The starting design is a 78-residue minibinder with four helices, set against a calcineurin-like phosphoesterase domain-containing protein from Rhodobacterales. All structures and binding changes described here are computed predictions, not experimental observations.

Target sequence: MTRFIHLTDLHISHPRSPDPSDKSGAVETLKRVVQVINAMERQPAFVVASGDLTNMGDPDSYRLLQDILEPLVPPLVMALGNHDKRAPFHEVLGNAGSDAPYFHDTVHGGLHVITLDTMKPGHVAGTICDAQFDYLSNALSRHTDLPRLIVMHHPPRVDANGLPWGSIDMAATERLAKMLQGQTVAGILSGHIHINQVNHWHGIPIVISNGQDSTVDLLETDGLRIVEGTGMGICEWRASGLSVSFVPLSPAARELRMIDRKRLLAFT

Starting binder: MSIIQDFLFNYFKEVGNLSDEEQELLKKYIEKIFHEGLTAEEIVDRLEEFMKSLGVKAFKDEEQKKDYTQDFIIVRIF

The predicted pose of the binder on its target:
Amino acid sequence: MTRFIHLTDLHISHPRSPDPSDKSGAVETLKRVVQVINAMERQPAFVVASGDLTNMGDPDSYRLLQDILEPLVPPLVMALGNHDKRAPFHEVLGNAGSDAPYFHDTVHGGLHVITLDTMKPGHVAGTICDAQFDYLSNALSRHTDLPRLIVMHHPPRVDANGLPWGSIDMAATERLAKMLQGQTVAGILSGHIHINQVNHWHGIPIVISNGQDSTVDLLETDGLRIVEGTGMGICEWRASGLSVSFVPLSPAARELRMIDRKRLLAFT
Amino acid sequence: MSIIQDFLFNYFKEVGNLSDEEQELLKKYIEKIFHEGLTAEEIVDRLEEFMKSLGVKAFKDEEQKKDYTQDFIIVRIF
Repeated sequence: MTRFIHLTDLHISHPRSPDPSDKSGAVETLKRVVQVINAMERQPAFVVASGDLTNMGDPDSYRLLQDILEPLVPPLVMALGNHDKRAPFHEVLGNAGSDAPYFHDTVHGGLHVITLDTMKPGHVAGTICDAQFDYLSNALSRHTDLPRLIVMHHPPRVDANGLPWGSIDMAATERLAKMLQGQTVAGILSGHIHINQVNHWHGIPIVISNGQDSTVDLLETDGLRIVEGTGMGICEWRASGLSVSFVPLSPAARELRMIDRKRLLAFT
Repeated sequence: MSIIQDFLFNYFKEVGNLSDEEQELLKKYIEKIFHEGLTAEEIVDRLEEFMKSLGVKAFKDEEQKKDYTQDFIIVRIF
């Protein structure tokens, strides 16, 4: 049995960054989350941050993120989201001089954790490039006796009629499904759309956490009602499968923004 | 620039058919106003005024401006 934590959509911004999302208390929330995780009586084997680590992708924000996360006791797995920038991330937290997609794999707590970079530069929507599918094919030839945990900021597109900017594209989704066929996959951990949602997709749980910034009132029918709400996932991998407990971290429901339904459906 | 700032730059650059020199002025202006703690509506207003100073009508009407502002909010949050 392996416990791990799912964080996402951290949207950290340094005071010198022009950060319109500082109103959410993202820095203070993440500092508190680090303290909570470190104080858990049963320590998680690892922590996942599934993208949108910083709001503006600037180096000062990545340095601040690094400082906030430095005391975290469990090992940390990071992915990039559409608000991140590869080159500044590599300069501060990864590999200086690179602007390559940030994908990697490791073993934590008996899980083969595979991280994909779903950023499509200049777009809210995501994708998975050909080089990453080549990488994924190779990664799946390793640790063949371990269940896989996939970390990707944008979730697969499970609804062809859904909002296209909320996921990777359909072609990437179909290719990913084909590559995972026959593999033991514990789950896919995602963020991006700021809701708590589970989809059973080809026998695999896709787990989306609402994250550390804001969430969506899913009962609103006249558009996209964006509200206060932050959370994290406490995850357990058992012989019977994956369990996820969504933990609220802030009071719910003050409206932040409303997007009209007609405009929401037109945005790509 | 960030994905948020690029979204603004690409729209206003295209609608204004801006020269390379004008594009550099736009980039610097976007960077400047992002430090001012403005709402999405205020940012769009400021960029509309900037474009007017270049002789460019950025939006044909208030409805187009409202629609663009809602798109910008999506980009800024998600």

The binder's fourth helix runs along the target's Ile259, Arg263 and Phe267, and its C-terminal residue sits among the target's Trp165, His192 and His194. Its N-terminus lies against the target's loops around Met56 and His83, while its second helix reaches the target's Pro18. Each variant is compared with the parent sequence, meaning the best design so far.

Phe9, in the binder's first helix, has no lasting contact with the target. Would you expect p.Phe9Tyr to loosen the binder's hold? No, the predicted hold is about the same. Tyrosine makes no steady contact either, so its hydroxyl seems to add nothing, and the parent stays.

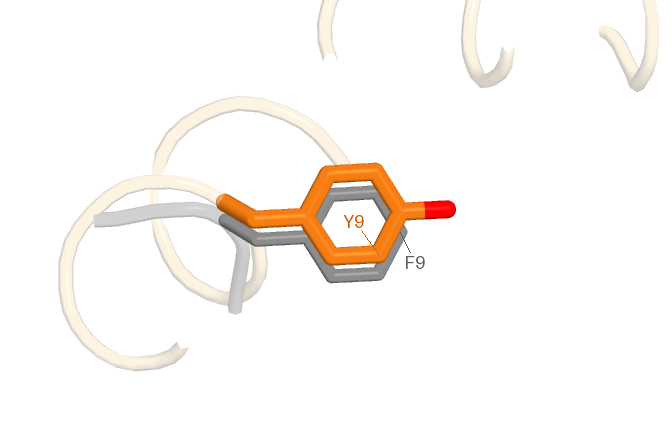
The p.Phe9Tyr site has no target residue near enough to draw; close-ups show the old side chain in gray, the new in orange and target residues in blue. In every panel, a dashed line is a polar contact in that particular model; some don't hold up in repeat predictions, and the text doesn't count them.

Asp71, in the fourth helix, forms a salt bridge with the target's Arg263 and rests against Phe267. Does p.Asp71Asn affect binding? It doesn't appear to in the model. Neutral asparagine keeps only the Phe267 contact, and the binder's Gln70 loses a hydrogen bond to the target's Asp260. The salt bridge looks dispensable, but the mutation brings no gain and is not kept.

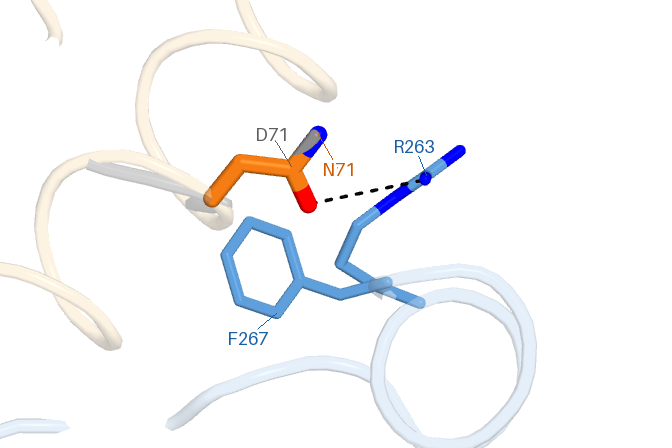
p.Asp71Asn beside the target's Arg263 and Phe267.

Phe34, in the second helix, leans on the target's Met56. Is p.Phe34His at least as good as the parent sequence? Yes, it is predicted to match it, though not to replace it. Histidine also touches Met56, suggesting that a smaller, more polar ring serves equally well.

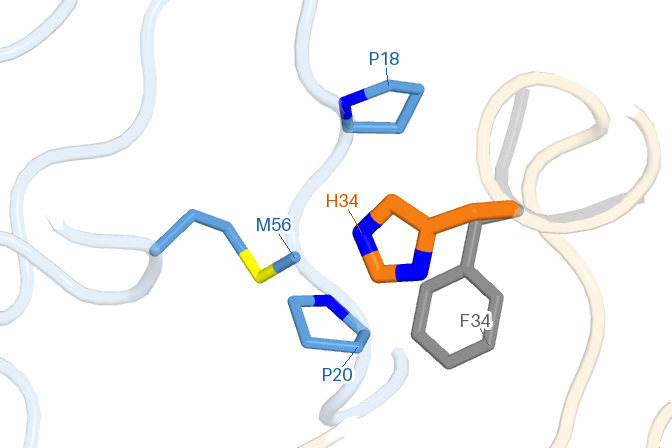
p.Phe34His with the target's Pro18, Pro20 and Met56.

Ile3, at the start of the first helix, touches the target's Asn82, His83, Gly122 and His123. Does p.Ile3Thr reduce affinity? No, computed affinity hardly moves, and isoleucine stays. Threonine reaches only Gly122, and the binder's Phe78 loses touch with the target's Val216. These contacts apparently contribute little.

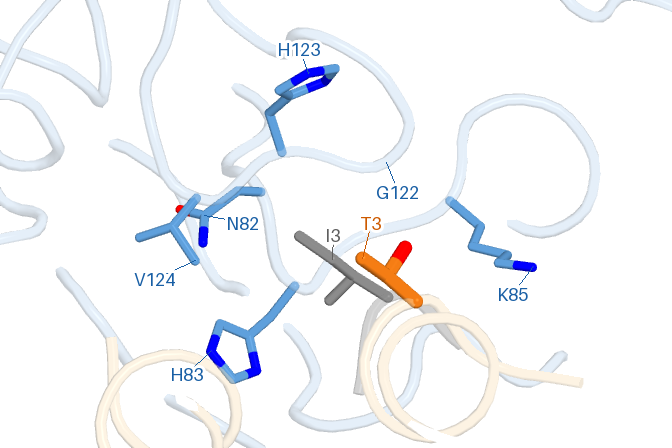
p.Ile3Thr among the target's Asn82, His83, Gly122 and His123.

Val75, in the fourth helix, nestles against the target's Val124 and Phe267 while its backbone hydrogen-bonds to His83. Would you expect p.Val75Trp to destabilise the complex? Yes, the complex is predicted to be less stable, so valine stays. Tryptophan adds the target's Gly122 and His123 but loses the backbone bond, and the binder's Ile3 loses its contacts with those two residues and Asn82. The large ring probably crowds a space that is already occupied.

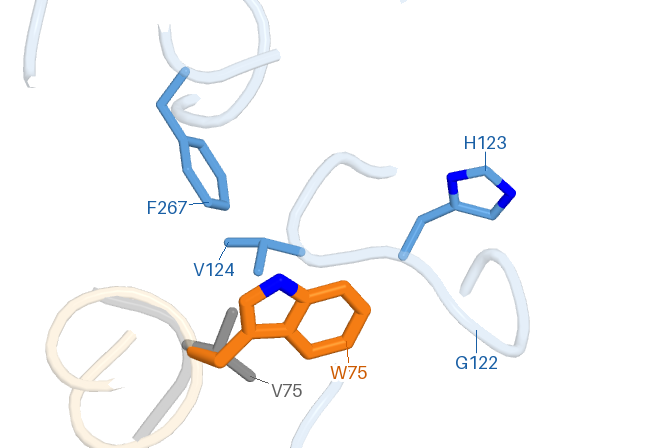
p.Val75Trp with the target's Gly122, His123, Val124 and Phe267.

Ile77, at the end of the fourth helix, meets the target's Ile226. Would p.Ile77Val loosen the binder's grip? No, the modelled grip is essentially unchanged, and the parent stands. Valine still reaches Ile226, so one carbon fewer seems enough for this hydrophobic contact.

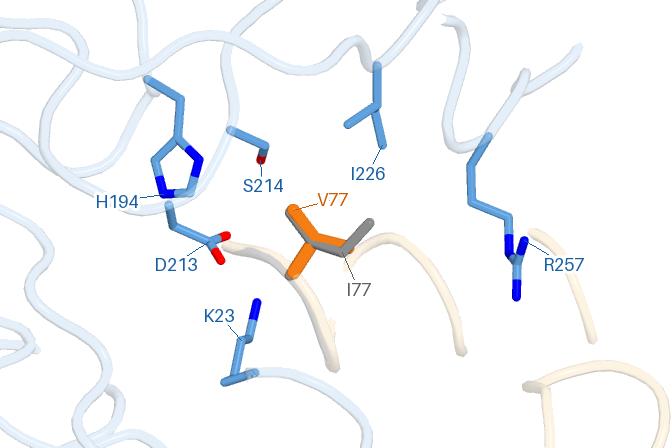
p.Ile77Val near the target's Ile226, His194 and Arg257.

Does p.Phe34Leu, which removes the binder's ring from the target's Met56, affect binding? It seems to: predicted binding improves. Leucine lies against the target's Pro18 and Pro20 instead. The binder's Ile43 also gains Pro20, its Ile3 gains Val124, and its Glu63 forms a salt bridge with Lys262, although its Gln5 leaves Met56. A branched aliphatic side chain may fit the nonpolar proline rings better than either aromatic residue, letting the binder settle. This variant becomes the parent sequence.

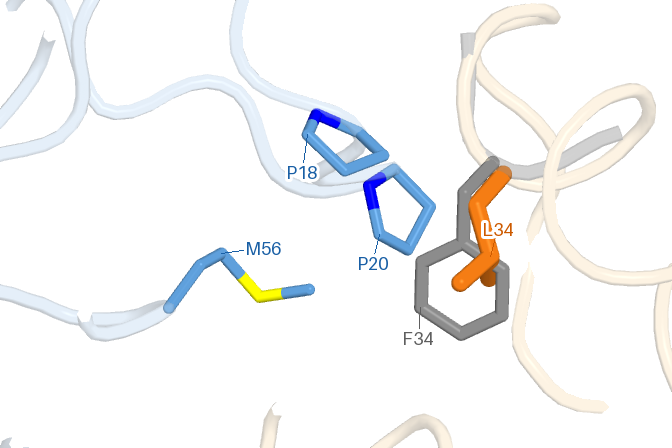
p.Phe34Leu with the target's Pro18, Pro20 and Met56.

Phe78, the binder's C-terminal residue, is surrounded by the target's Trp165, His192, Ile193, His194, Val216, Leu224 and Ile226, with backbone hydrogen bonds to Asn82 and His192. Does p.Phe78Leu measure up to the parent? No, it is predicted to fall far short and is dropped. The backbone bonds survive, but leucine packs against only Trp165 and His194. It probably leaves much of the pocket empty, and a few new contacts elsewhere do not compensate.

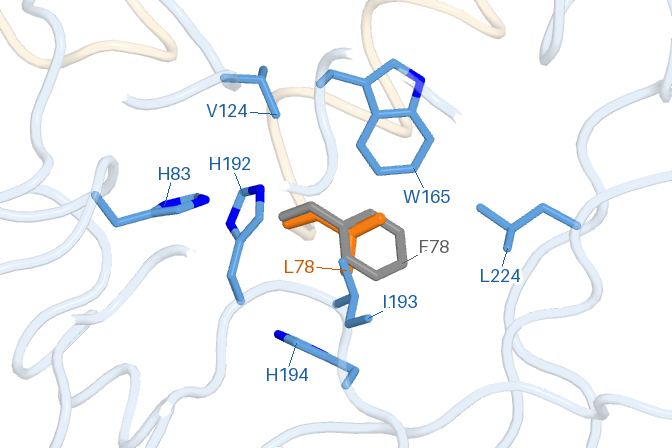
p.Phe78Leu among the target's Trp165, His192, Ile193, His194 and Leu224.

Arg76, in the fourth helix, touches the target's Pro20, hydrogen-bonds to Ser21 and lies near the positively charged Arg257. Does p.Arg76Met reduce affinity? No, it raises the predicted affinity. Methionine keeps the Pro20 contact and gives up the hydrogen bond, while the binder's Asp6 gains a salt bridge with the target's Lys85. Relief of repulsion between the two arginines is a plausible cause. The parent sequence now carries both Leu34 and Met76.

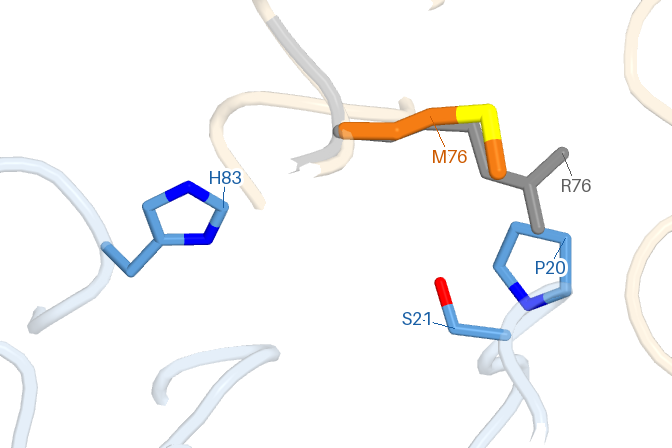
p.Arg76Met with the target's Pro20, Ser21 and His83.

The binder's Leu34 rests on the target's Pro18 and Pro20. Would you expect p.Leu34Asp to destabilise the complex? Yes, computed stability falls, and leucine is retained. Aspartate loses both prolines and only grazes the target's Ser17 and Asp19. A short, charged side chain likely suits this nonpolar patch poorly, especially with another aspartate nearby.

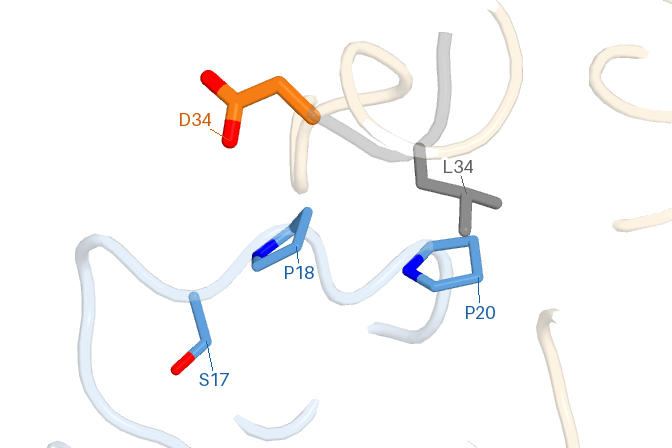
p.Leu34Asp with the target's Ser17, Pro18 and Pro20.

His35, in the second helix, touches the target's Ser17 and Pro18. Would p.His35Tyr loosen the hold? No, the expected hold is much the same, so the parent stays. Tyrosine keeps both contacts and hydrogen-bonds to the backbone of the target's Arg16. That gain may be offset elsewhere, as the binder's Ile4 and Glu31 lose the target's His83 and Pro18, respectively.

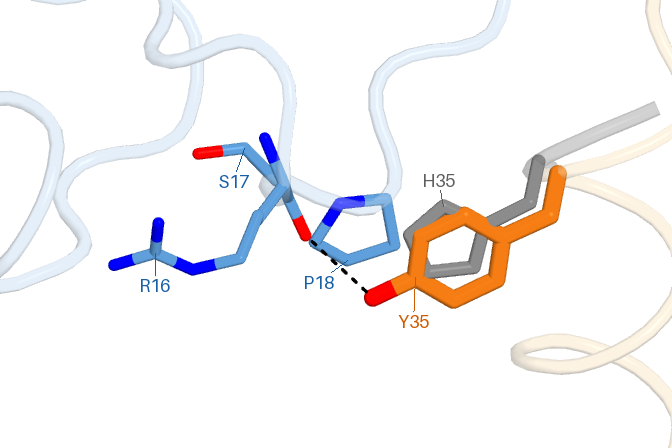
p.His35Tyr beside the target's Arg16, Ser17 and Pro18.

Does p.His35Lys, which puts a flexible, charged chain where that ring meets the target's Ser17 and Pro18, affect binding? Not noticeably, according to the prediction, and histidine remains. Lysine keeps only Pro18. With three different residues faring alike, this position appears tolerant.

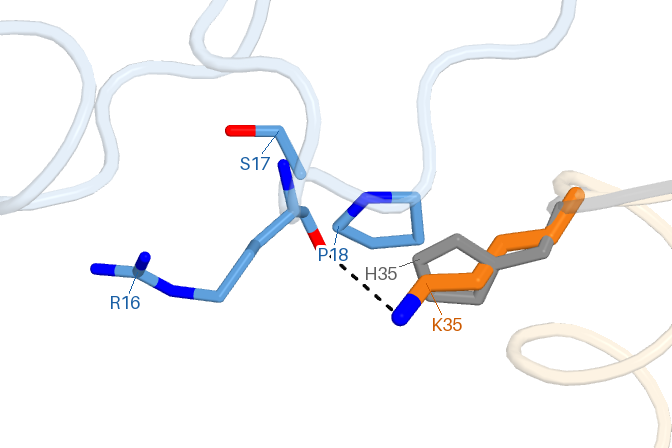
p.His35Lys beside the target's Arg16, Ser17 and Pro18.

Ser2, just before the binder's first helix, touches the target's Met56. Is p.Ser2Leu at least as good as the parent sequence? No, it is predicted to be far worse and is discarded. Leucine still touches Met56, but the binder's Ile4 loses the target's His83, and the salt bridge from its Asp6 to Lys85 disappears. Serine often caps the start of a helix, so losing that cap, or adding bulk, may unsettle the N-terminus.

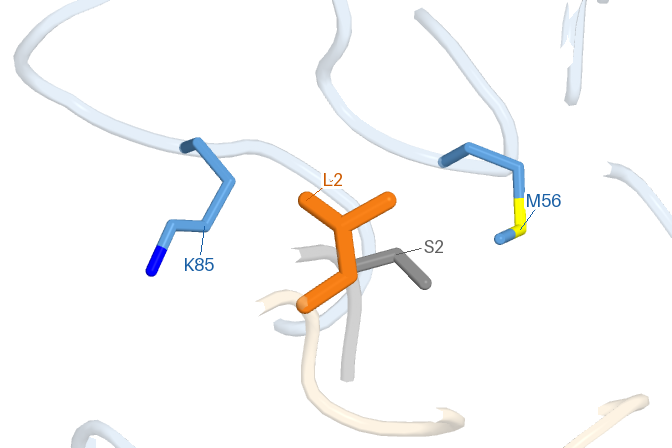
p.Ser2Leu with the target's Met56 and Lys85.

The binder's Asp71 still pairs with the target's Arg263 and touches Phe267. Does p.Asp71Tyr reduce affinity? No, modelled affinity is about level, and the mutation is not carried forward. Tyrosine trades the salt bridge for packing against the target's Arg263, Ala266 and Phe267. As with asparagine, the negative charge seems optional.

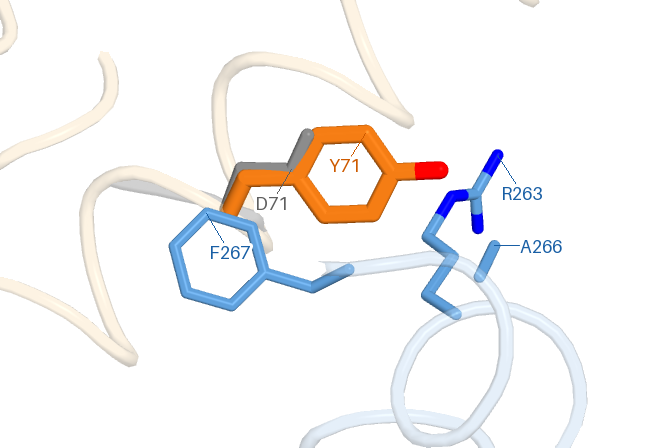
p.Asp71Tyr with the target's Arg263, Ala266 and Phe267.

The binder's Phe78 sits in the pocket lined by the target's Trp165, His192, Ile193, His194, Leu224 and Ile226. Would you expect p.Phe78Trp to destabilise the complex? Yes, the prediction is a less stable complex, so phenylalanine stays. Tryptophan keeps all those neighbours and both backbone hydrogen bonds, so the contacts alone do not explain the decline. Taken with the leucine variant, it suggests a pocket sized for a single six-membered ring.

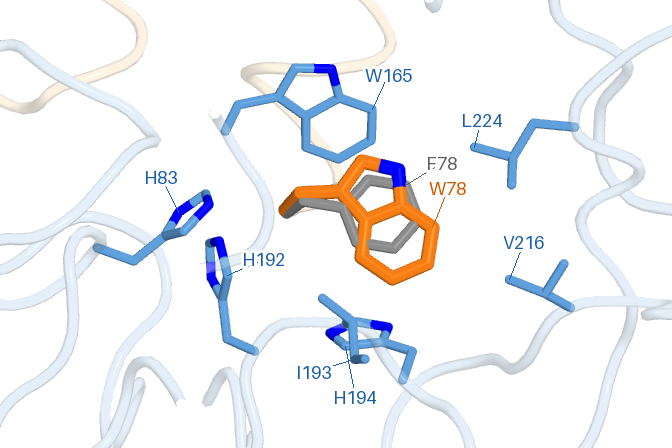
p.Phe78Trp among the target's Trp165, His192, Ile193, His194 and Leu224.

Would p.Ser2Arg, replacing the small binder residue that touches the target's Met56, loosen the hold? Yes, the predicted hold is much weaker, and serine is kept. Arginine finds no steady partner, the binder's Met1 loses its backbone hydrogen bond to the target's Lys85, and its Ile3 loses Asn82 and His83. Since both a hydrophobic and a charged replacement fare badly, serine's small size or capping ability is probably what matters.

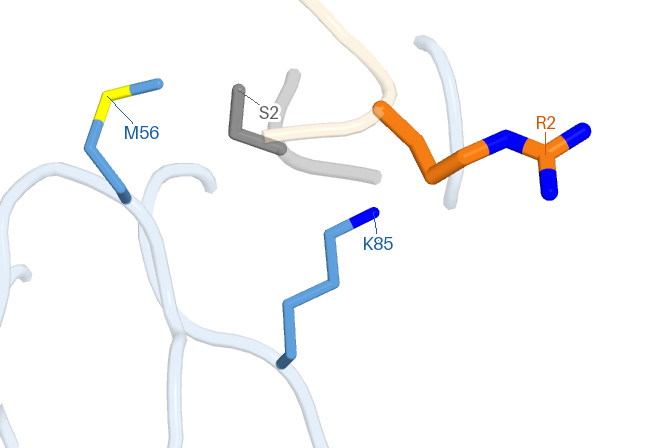
p.Ser2Arg with the target's Met56 and Lys85.

Ile74, in the fourth helix, lies against the target's Trp165, Ile259 and Phe267. Does p.Ile74Met affect binding? It doesn't appear to in the computed complex, and the parent stands. Methionine additionally reaches the target's Leu224 and Leu264, while the binder's Val75 loses Val124 and its Glu31 loses Pro18. Either hydrophobic side chain seems adequate here.

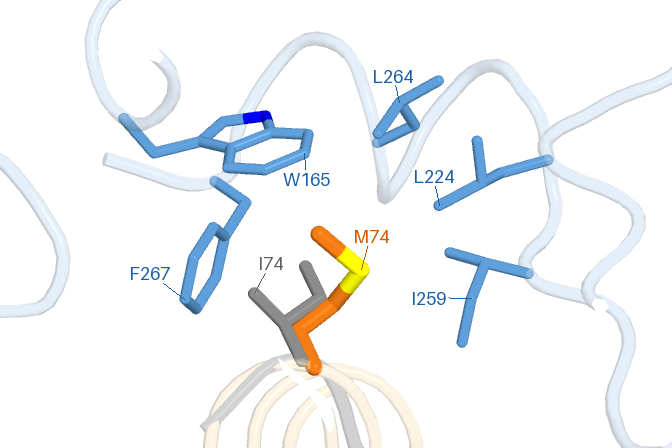
p.Ile74Met with the target's Trp165, Leu224, Ile259, Leu264 and Phe267.

The best design overall carries p.Phe34Leu and p.Arg76Met. It is predicted to bind far better than the starting design, and its interface is modelled with confidence.

Final binder: MSIIQDFLFNYFKEVGNLSDEEQELLKKYIEKILHEGLTAEEIVDRLEEFMKSLGVKAFKDEEQKKDYTQDFIIVMIF

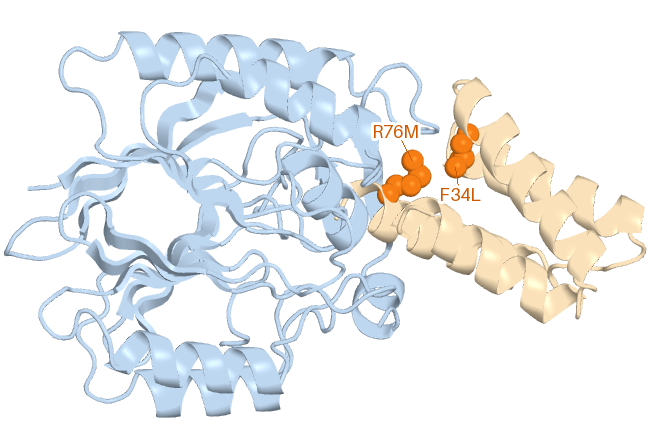
The final complex, with the target in pale blue, the binder in pale orange and the side chains that differ from the start as orange spheres.

For this target, the predictions favor a binder anchored by phenylalanine at position 78, in the pocket around the target's Trp165 and His194; leucine seems too small and tryptophan too large. The neighbouring binder residues should be hydrophobic: isoleucine or methionine at 74, compact valine rather than tryptophan at 75, and isoleucine or valine at 77. Against the target's Pro18 and Pro20, the predictions favor leucine at binder position 34, with aspartate the poorest choice tried. At 76 they favor uncharged methionine over arginine, probably because the target's Arg257 is close.

At the binder's N-terminus, they favor keeping Ser2 and avoiding large replacements. Binder positions 3, 9, 35 and 71 tolerate the changes tried, and an extra contact or hydrogen bond does not by itself improve predicted binding.